# Substitutions in an antibody Fv against a DUF3263 domain-containing protein

The target was a DUF3263 domain-containing protein from Nocardiaceae: MRRTTTHSVDHEILTFGRTWHGYGGGSAEDIYVAFGVDASTYFRRLERILDSPVADDLTVSERAAMLDICRHRTDGQG

The starting Fv, with heavy (HC) and light (LC) chains each numbered sequentially: VH: EVQLVQSGAEVKKPGESLKISCKGSGYIFTDNIIGWVRQMPGKGLEWMGLIMISSSYAEYSPSFQGQVTISADKSITTAYLQWSSLKASDTAMYYCARLGNDPHDDKLSWGQGTLVTVSS VL: DIVMTQTPLSSPVTLGQPASISCRSSQSLVDYYGNNQLSWLQQRPGQPPRLLIYEASKRASGVPDRFSGSGAGTDFTLKISRVEAEDVGVYYCMQDKKAPVTFGGGTKVEIK

Predicted starting complex, target first:
Amino acid sequence: MRRTTTHSVDHEILTFGRTWHGYGGGSAEDIYVAFGVDASTYFRRLERILDSPVADDLTVSERAAMLDICRHRTDGQG
Amino acid sequence: EVQLVQSGAEVKKPGESLKISCKGSGYIFTDNIIGWVRQMPGKGLEWMGLIMISSSYAEYSPSFQGQVTISADKSITTAYLQWSSLKASDTAMYYCARLGNDPHDDKLSWGQGTLVTVSS
Amino acid sequence: DIVMTQTPLSSPVTLGQPASISCRSSQSLVDYYGNNQLSWLQQRPGQPPRLLIYEASKRASGVPDRFSGSGAGTDFTLKISRVEAEDVGVYYCMQDKKAPVTFGGGTKVEIK
Repeated sequence: MRRTTTHSVDHEILTFGRTWHGYGGGSAEDIYVAFGVDASTYFRRLERILDSPVADDLTVSERAAMLDICRHRTDGQG
Repeated sequence: EVQLVQSGAEVKKPGESLKISCKGSGYIFTDNIIGWVRQMPGKGLEWMGLIMISSSYAEYSPSFQGQVTISADKSITTAYLQWSSLKASDTAMYYCARLGNDPHDDKLSWGQGTLVTVSS
Repeated sequence: DIVMTQTPLSSPVTLGQPASISCRSSQSLVDYYGNNQLSWLQQRPGQPPRLLIYEASKRASGVPDRFSGSGAGTDFTLKISRVEAEDVGVYYCMQDKKAPVTFGGGTKVEIK
């Protein structure tokens, strides 16, 4: 039985987001390769993580930039 | 080279509205975090909030939430700070600042300031 | 909110002598990469603030090497090795580790 914690996945999602926020947050292809989900699902999860203690070590400018990307990448999604 | 140019000094009466501006130039605003800082006469610096110009995503310091409106016009790379009804206690110098979040950018650039005087 | 406590309030100094300014934060300013999100600003009389030091110890472009920053975590120091007339002004520490951004109360450096 494989055991995985929510915090471990959340940290991976956050780390990916920090890596790519300066480049628009990452392509849908890269997100699928990394996490097996579509871009809108990834960015909805990331937005939740940014409002959680997992993101406490982000700077003000990083968190703001990442939230902006999440809202852009999830706004207008059908 | 990044420049932040603010609108000119304002003299207002209590109850009047005001919108001051901060225009960026010298690069494409792909990473457009503009913060607003208040400095009351003879006092230190106070963070008011920030805006991402590209999306108009804004955050406010708790002390300023509901007291001012921070907005942007992406088409002219400009951020705004607005009061619907000024008070004498709003008399202060107001600075805009660009927060860098890219290791290739300057980390922090400042506008020249806009003096707002509110008196009867 | 992270509280930034700055000492001294005033630092009168003889021209050519060193000055030292302390800043203490109520919480660690260490970010995810291990960098200290602490900046030092200079505000000369009648001018906007100017960035001197970022990430606790890195000098901004065009800042003379007589300015140096040190410290980590919650305790930080700005030093001016030999104060010049143009160094007169108020110095602020600033944290952008956690919203809202907060500043120290300022230290006035003046020539005595």

Every structure and every change in binding came from prediction, not measurement.

## Step 1: HC G100R and LC Y32Q

HC G100 grazed target S61, while LC Y32 lay against target R18 and D57, sharing a backbone hydrogen bond with D57. For G100R with Y32Q, the model expected binding to hold, and the starting design remained the incumbent. R100 stayed peripheral. Q32 lost D57 but hydrogen-bonded to R18, perhaps an even trade.

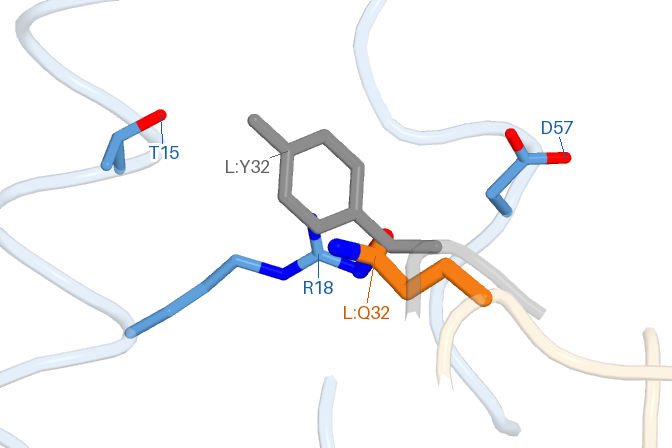
LC Y32Q, old side chain gray and new orange, with target T15, R18 and D57 in blue. These views use one predicted model apiece and draw its polar contacts as dashes; a bond that most other predictions lack is treated as absent in the text.

## Step 2: HC I33N, L50H and Y57N

HC I33 rested on target S61, HC L50 on target A64, and HC Y57 on target A64, L67 and R71. With all three replaced, contact was predicted to weaken, and the incumbent stayed. No reliable pose emerged, but polar replacements probably suited the nonpolar A64 and L67 patch poorly.

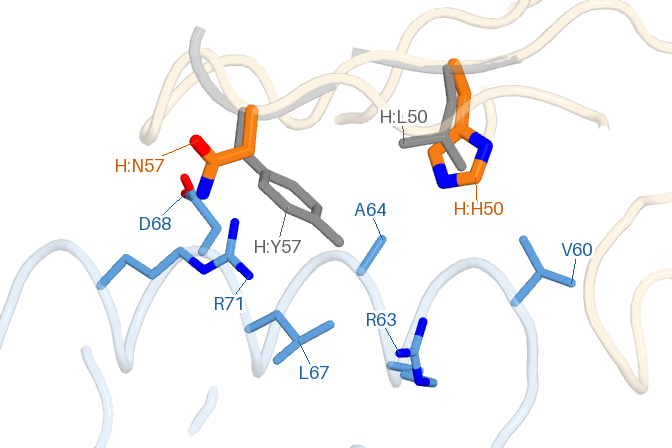
HC Y57N and L50H, laid onto the earlier pose, near target A64, L67 and R71.

## Step 3: LC D31Y and Q37Y

In CDR-L1, D31 skimmed target D57 and T59, and Q37 leaned on that threonine. I read the two tyrosines as a predicted loss for binding, and neither was kept. The pose was uncertain, so crowding of the target loop is only a guess.

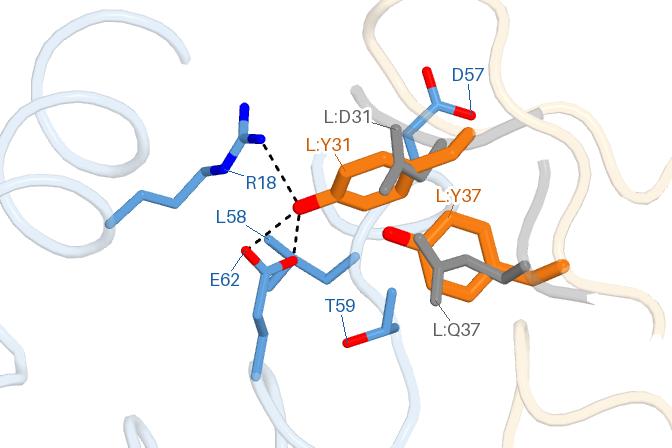
LC D31Y and Q37Y near target D57, T59 and E62.

## Step 4: HC S55D and LC K97S

HC S55 hydrogen-bonded to target D68, while LC K97 bonded to the target's D56 backbone and salt-bridged D57. The takeaway for S55D with K97S was that predicted binding deteriorated, and both were dropped. Without a dependable pose, I suspect charge: one put an acid beside an acid, and the other removed a countercharge.

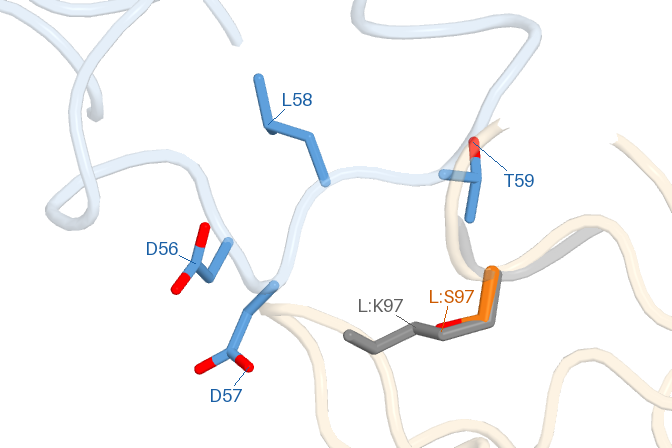
LC K97S, laid onto the earlier pose, near target D56 and D57.

## Step 5: HC S54R and LC Q37R

HC S54, in CDR-H2, hydrogen-bonded to target D68, and LC Q37 touched target T59. For the two arginines, the model expected binding to rise, and this became the incumbent. R54 packed against D68 and formed a salt bridge, while R37 kept T59. The new charge pair was the likelier cause, though neither substitution was tried alone.

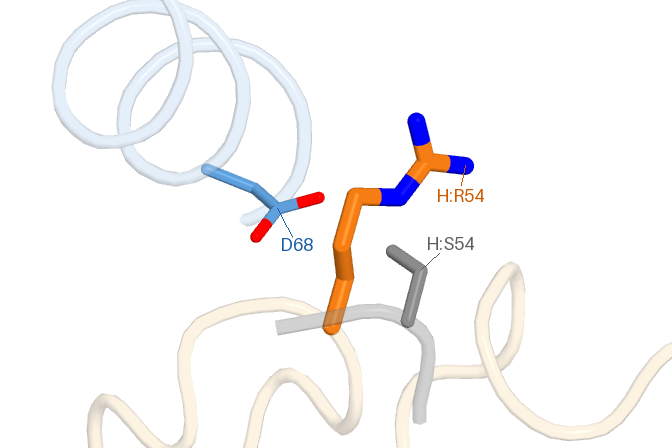
HC S54R beside target D68.

## Step 6: HC L99V and LC Y32V

HC L99 brushed target V60, and LC Y32 lay on target R18. When both became valine, contact was expected to weaken, so the incumbent stood. The variant could not be placed confidently; possibly valine offered R18 neither a ring nor a polar partner.

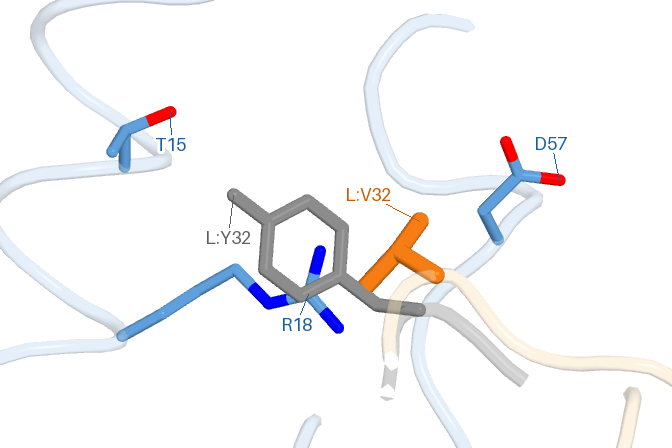
LC Y32V near target T15, R18 and D57.

## Step 7: HC I33L, HC N101Y and LC K97R

HC I33 touched target S61 and A64, and HC N101 scarcely reached target H21, S61 and A65. LC K97 held target D56 and D57. I saw this trio as a modelled gain for binding, and it was carried forward. L33 kept the same partners, Y101 covered A64 and A65 and hydrogen-bonded to target D68, and R97 traded its salt bridge for a bond to the target's L58 backbone. Filling space along the helix plausibly helped, but the credit cannot be divided.

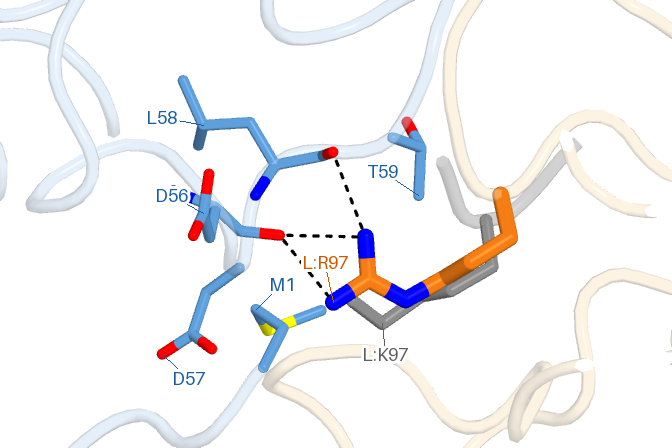
LC K97R near target D56, D57 and L58.

## Step 8: HC M52L, LC R37Q and LC R97K

HC M52 spanned target A64, L67 and D68, LC R37 met target T59, and LC R97 engaged target D56 through L58. The upshot was that computed binding deteriorated sharply, leaving the incumbent in place. L52 and Q37 kept their partners, K97 swapped the L58 bond for a D57 salt bridge, and HC Y101 lost its D68 bond. These modest shifts did not explain so large a drop.

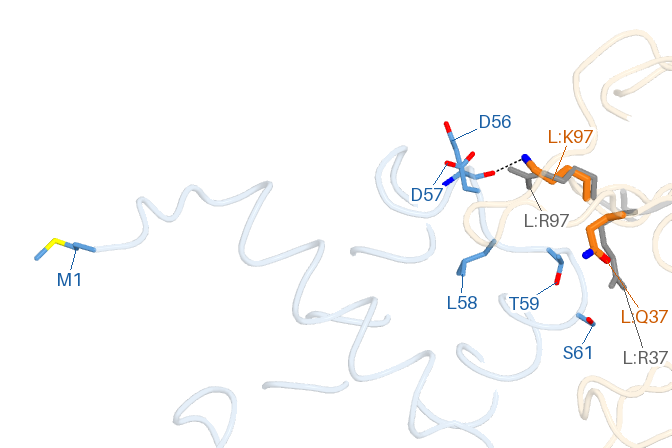
LC R97K and R37Q near target D56, D57, L58 and T59.

## Step 9: HC I53L, S55T and Y101N

HC I53 grazed target D68, HC S55 bonded to it and touched target R71, and HC Y101 engaged target A64, A65 and D68. For these substitutions, the model expected binding to fall, and none was retained. L53 changed little and T55 added target H72, but N101 merely brushed target H21. Losing the ring seemed the likeliest cost.

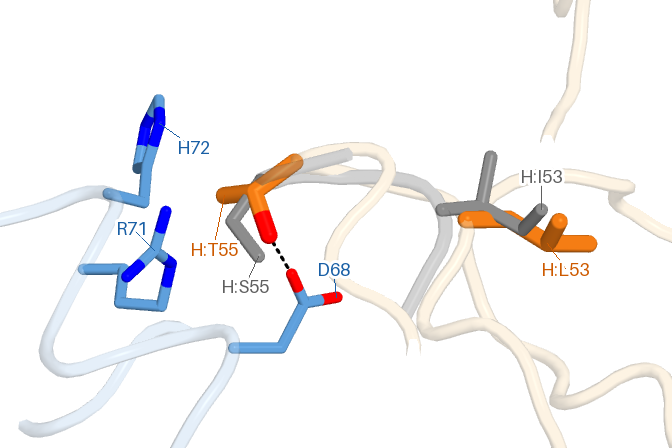
HC S55T and I53L near target D68, R71 and H72.

## Step 10: HC E59D, G100K and Y101F

HC E59 salt-bridged target R63, HC G100 skimmed target S61, and HC Y101 still held target A64, A65 and D68. With these substitutions applied, contact was predicted to persist about unchanged, and the incumbent stayed. D59 kept the bridge, K100 remained marginal, and F101 shifted onto target H21, S61 and E62. This suggested that the ring mattered more than its hydroxyl.

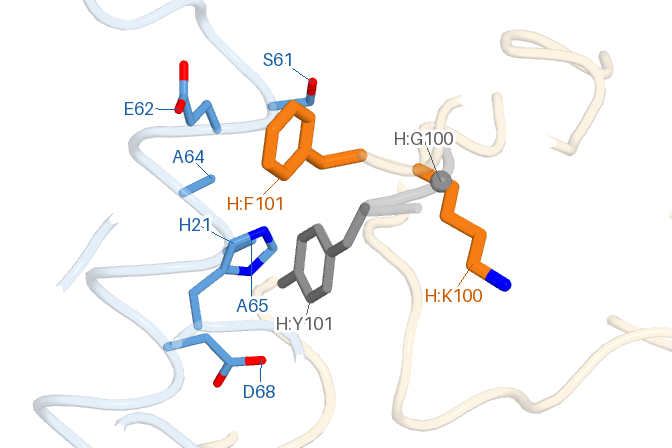
HC Y101F and G100K near target H21, S61, E62 and D68.

## Step 11: HC R54G, LC D31S and LC R97K

HC R54 bridged to target D68 and touched target I69 and H72. LC D31 met target T59, and LC R97 held target D56 through L58. To my eye this was a large predicted loss for binding, and it was discarded. G54 made no lasting contact, S31 barely reached the target, and K97 again lacked the L58 bond. Removing the D68 charge pair probably hurt, although R97K also featured in the previous steep drop.

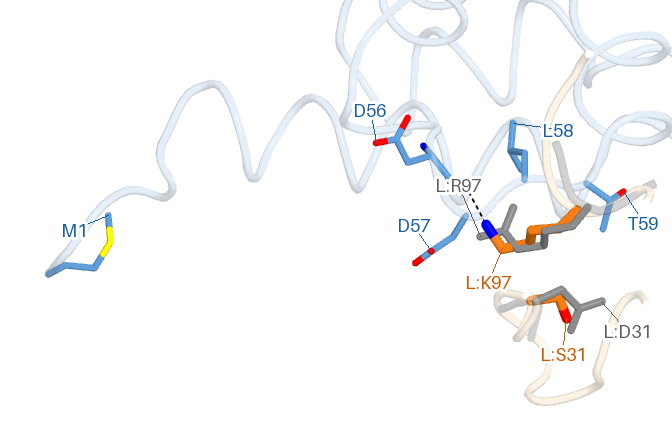
LC R97K and D31S near target D56, D57, L58 and T59.

## Step 12: HC L33K, HC R54G and LC Y32N

HC L33 sat on target S61 and A64, HC R54 on target D68, I69 and H72, and LC Y32 on target R18 and D57. In short, modelled binding deteriorated badly, and the incumbent was kept. There was no trustworthy pose, but deleting a salt bridge while placing a charge at a packing site could account for it.

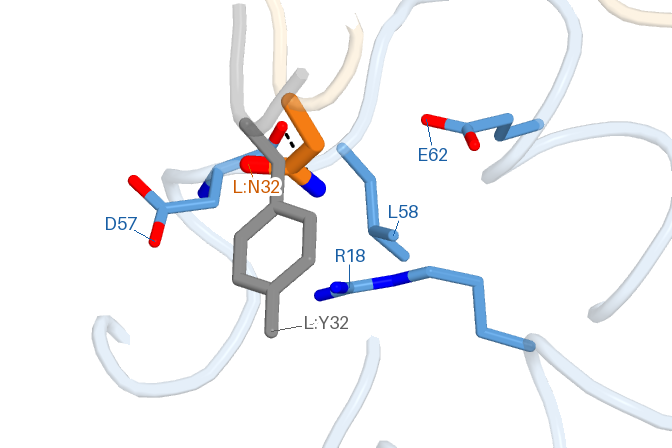
LC Y32N near target R18 and D57.

## Step 13: HC M52A and S55T

HC M52 lay across target A64, L67 and D68, and HC S55 engaged target D68 and R71. For M52A with S55T, the model expected binding to rise, giving a new incumbent. A52 touched only D68, while HC L50 and Y57 took up A64. T55 added hydrogen bonds to R71 and packing on target H72. Since S55T had also appeared in a losing set, the smaller neighbor may have let it settle closer.

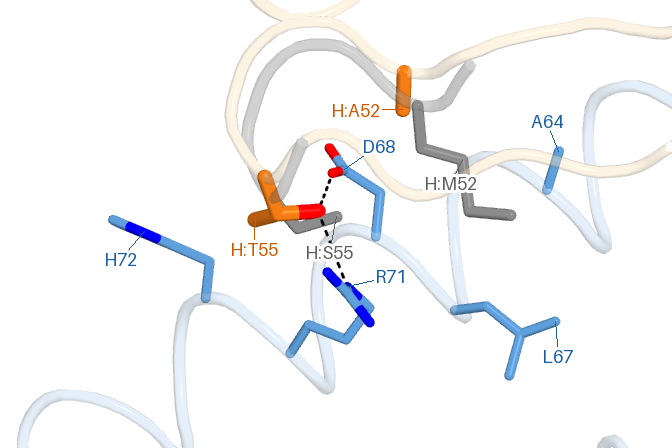
HC S55T and M52A near target A64, D68, R71 and H72.

## Step 14: HC Y101S and LC V101H

HC Y101 now rested on target H21 and A65, and LC V101 on target V60. When both were replaced, contact was predicted to weaken greatly, and neither change survived. LC H101 still met V60, but HC S101 offered only a backbone hydrogen bond to H21, and HC R54 lost its bridge to target D68. Again, I suspect the missing ring.

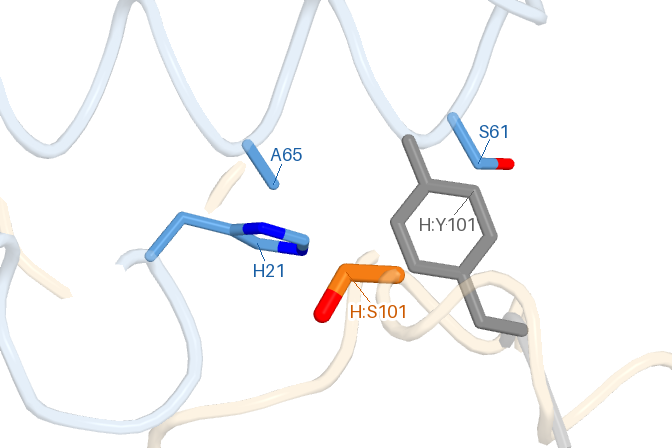
HC Y101S, with the old binder laid onto the new pose, near target H21, S61 and A65.

## Step 15: HC D102V, H104S and K107Y

None of these CDR-H3 residues touched the target consistently. I took the trio as a predicted gain for binding, and it became the incumbent. V102 packed against target H21, Y107 grazed target S61, and S104 stayed clear. HC Y57 gained a hydrogen bond to target R63, and HC Y101 a backbone bond to S61. Nonpolar contact and a reseated loop may both have contributed.

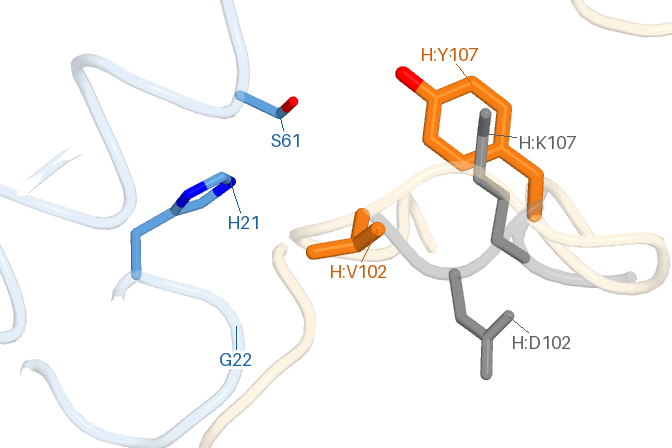
HC D102V and K107Y, with the old binder laid onto the new pose, near target H21, G22 and S61.

## Step 16: HC Y57W and G100Q

HC Y57 bonded to target R63 and covered target A64, L67 and R71, while HC G100 skimmed target S61. The takeaway was that predicted binding held steady, so the incumbent remained. W57 kept the packing without the hydrogen bond, suggesting that packing was what counted, and Q100 stayed marginal.

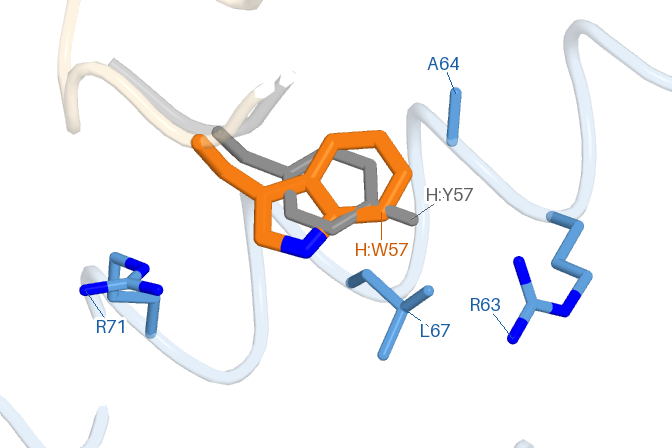
HC Y57W near target R63, A64, L67 and R71.

## The final design and what the target wants

The best design came from step 15, with a confident modelled interface and far better predicted binding than the start. It carried HC I33L, M52A, S54R, S55T, N101Y, D102V, H104S and K107Y, plus LC Q37R and K97R.

Its sequence: VH: EVQLVQSGAEVKKPGESLKISCKGSGYIFTDNLIGWVRQMPGKGLEWMGLIAIRTSYAEYSPSFQGQVTISADKSITTAYLQWSSLKASDTAMYYCARLGYVPSDDYLSWGQGTLVTVSS VL: DIVMTQTPLSSPVTLGQPASISCRSSQSLVDYYGNNRLSWLQQRPGQPPRLLIYEASKRASGVPDRFSGSGAGTDFTLKISRVEAEDVGVYYCMQDRKAPVTFGGGTKVEIK

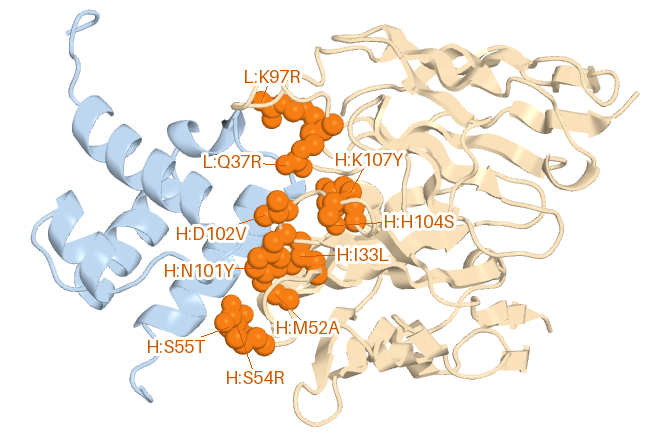
The final complex, target pale blue and binder pale orange, with side chains that differ from the start as orange spheres.

Substitutions always came in groups, so each preference is an inference. Along the target helix from S61 to H72, the predictions favored arginine at HC 54 against D68, threonine at HC 55 with a small HC 52, nonpolar residues at HC 33 and 50, and aromatic rings at HC 57 and 101. Either acid at HC 59 served target R63, and valine at HC 102 suited target H21.

Near target D56 to T59, they favored arginines at LC 37 and 97, with tyrosine or glutamine at LC 32 facing target R18. HC 100 tolerated long side chains without evident benefit. The predictions disfavored sets that stripped either HC ring or HC R54, put an acid beside target D68, or made the nonpolar packing positions polar.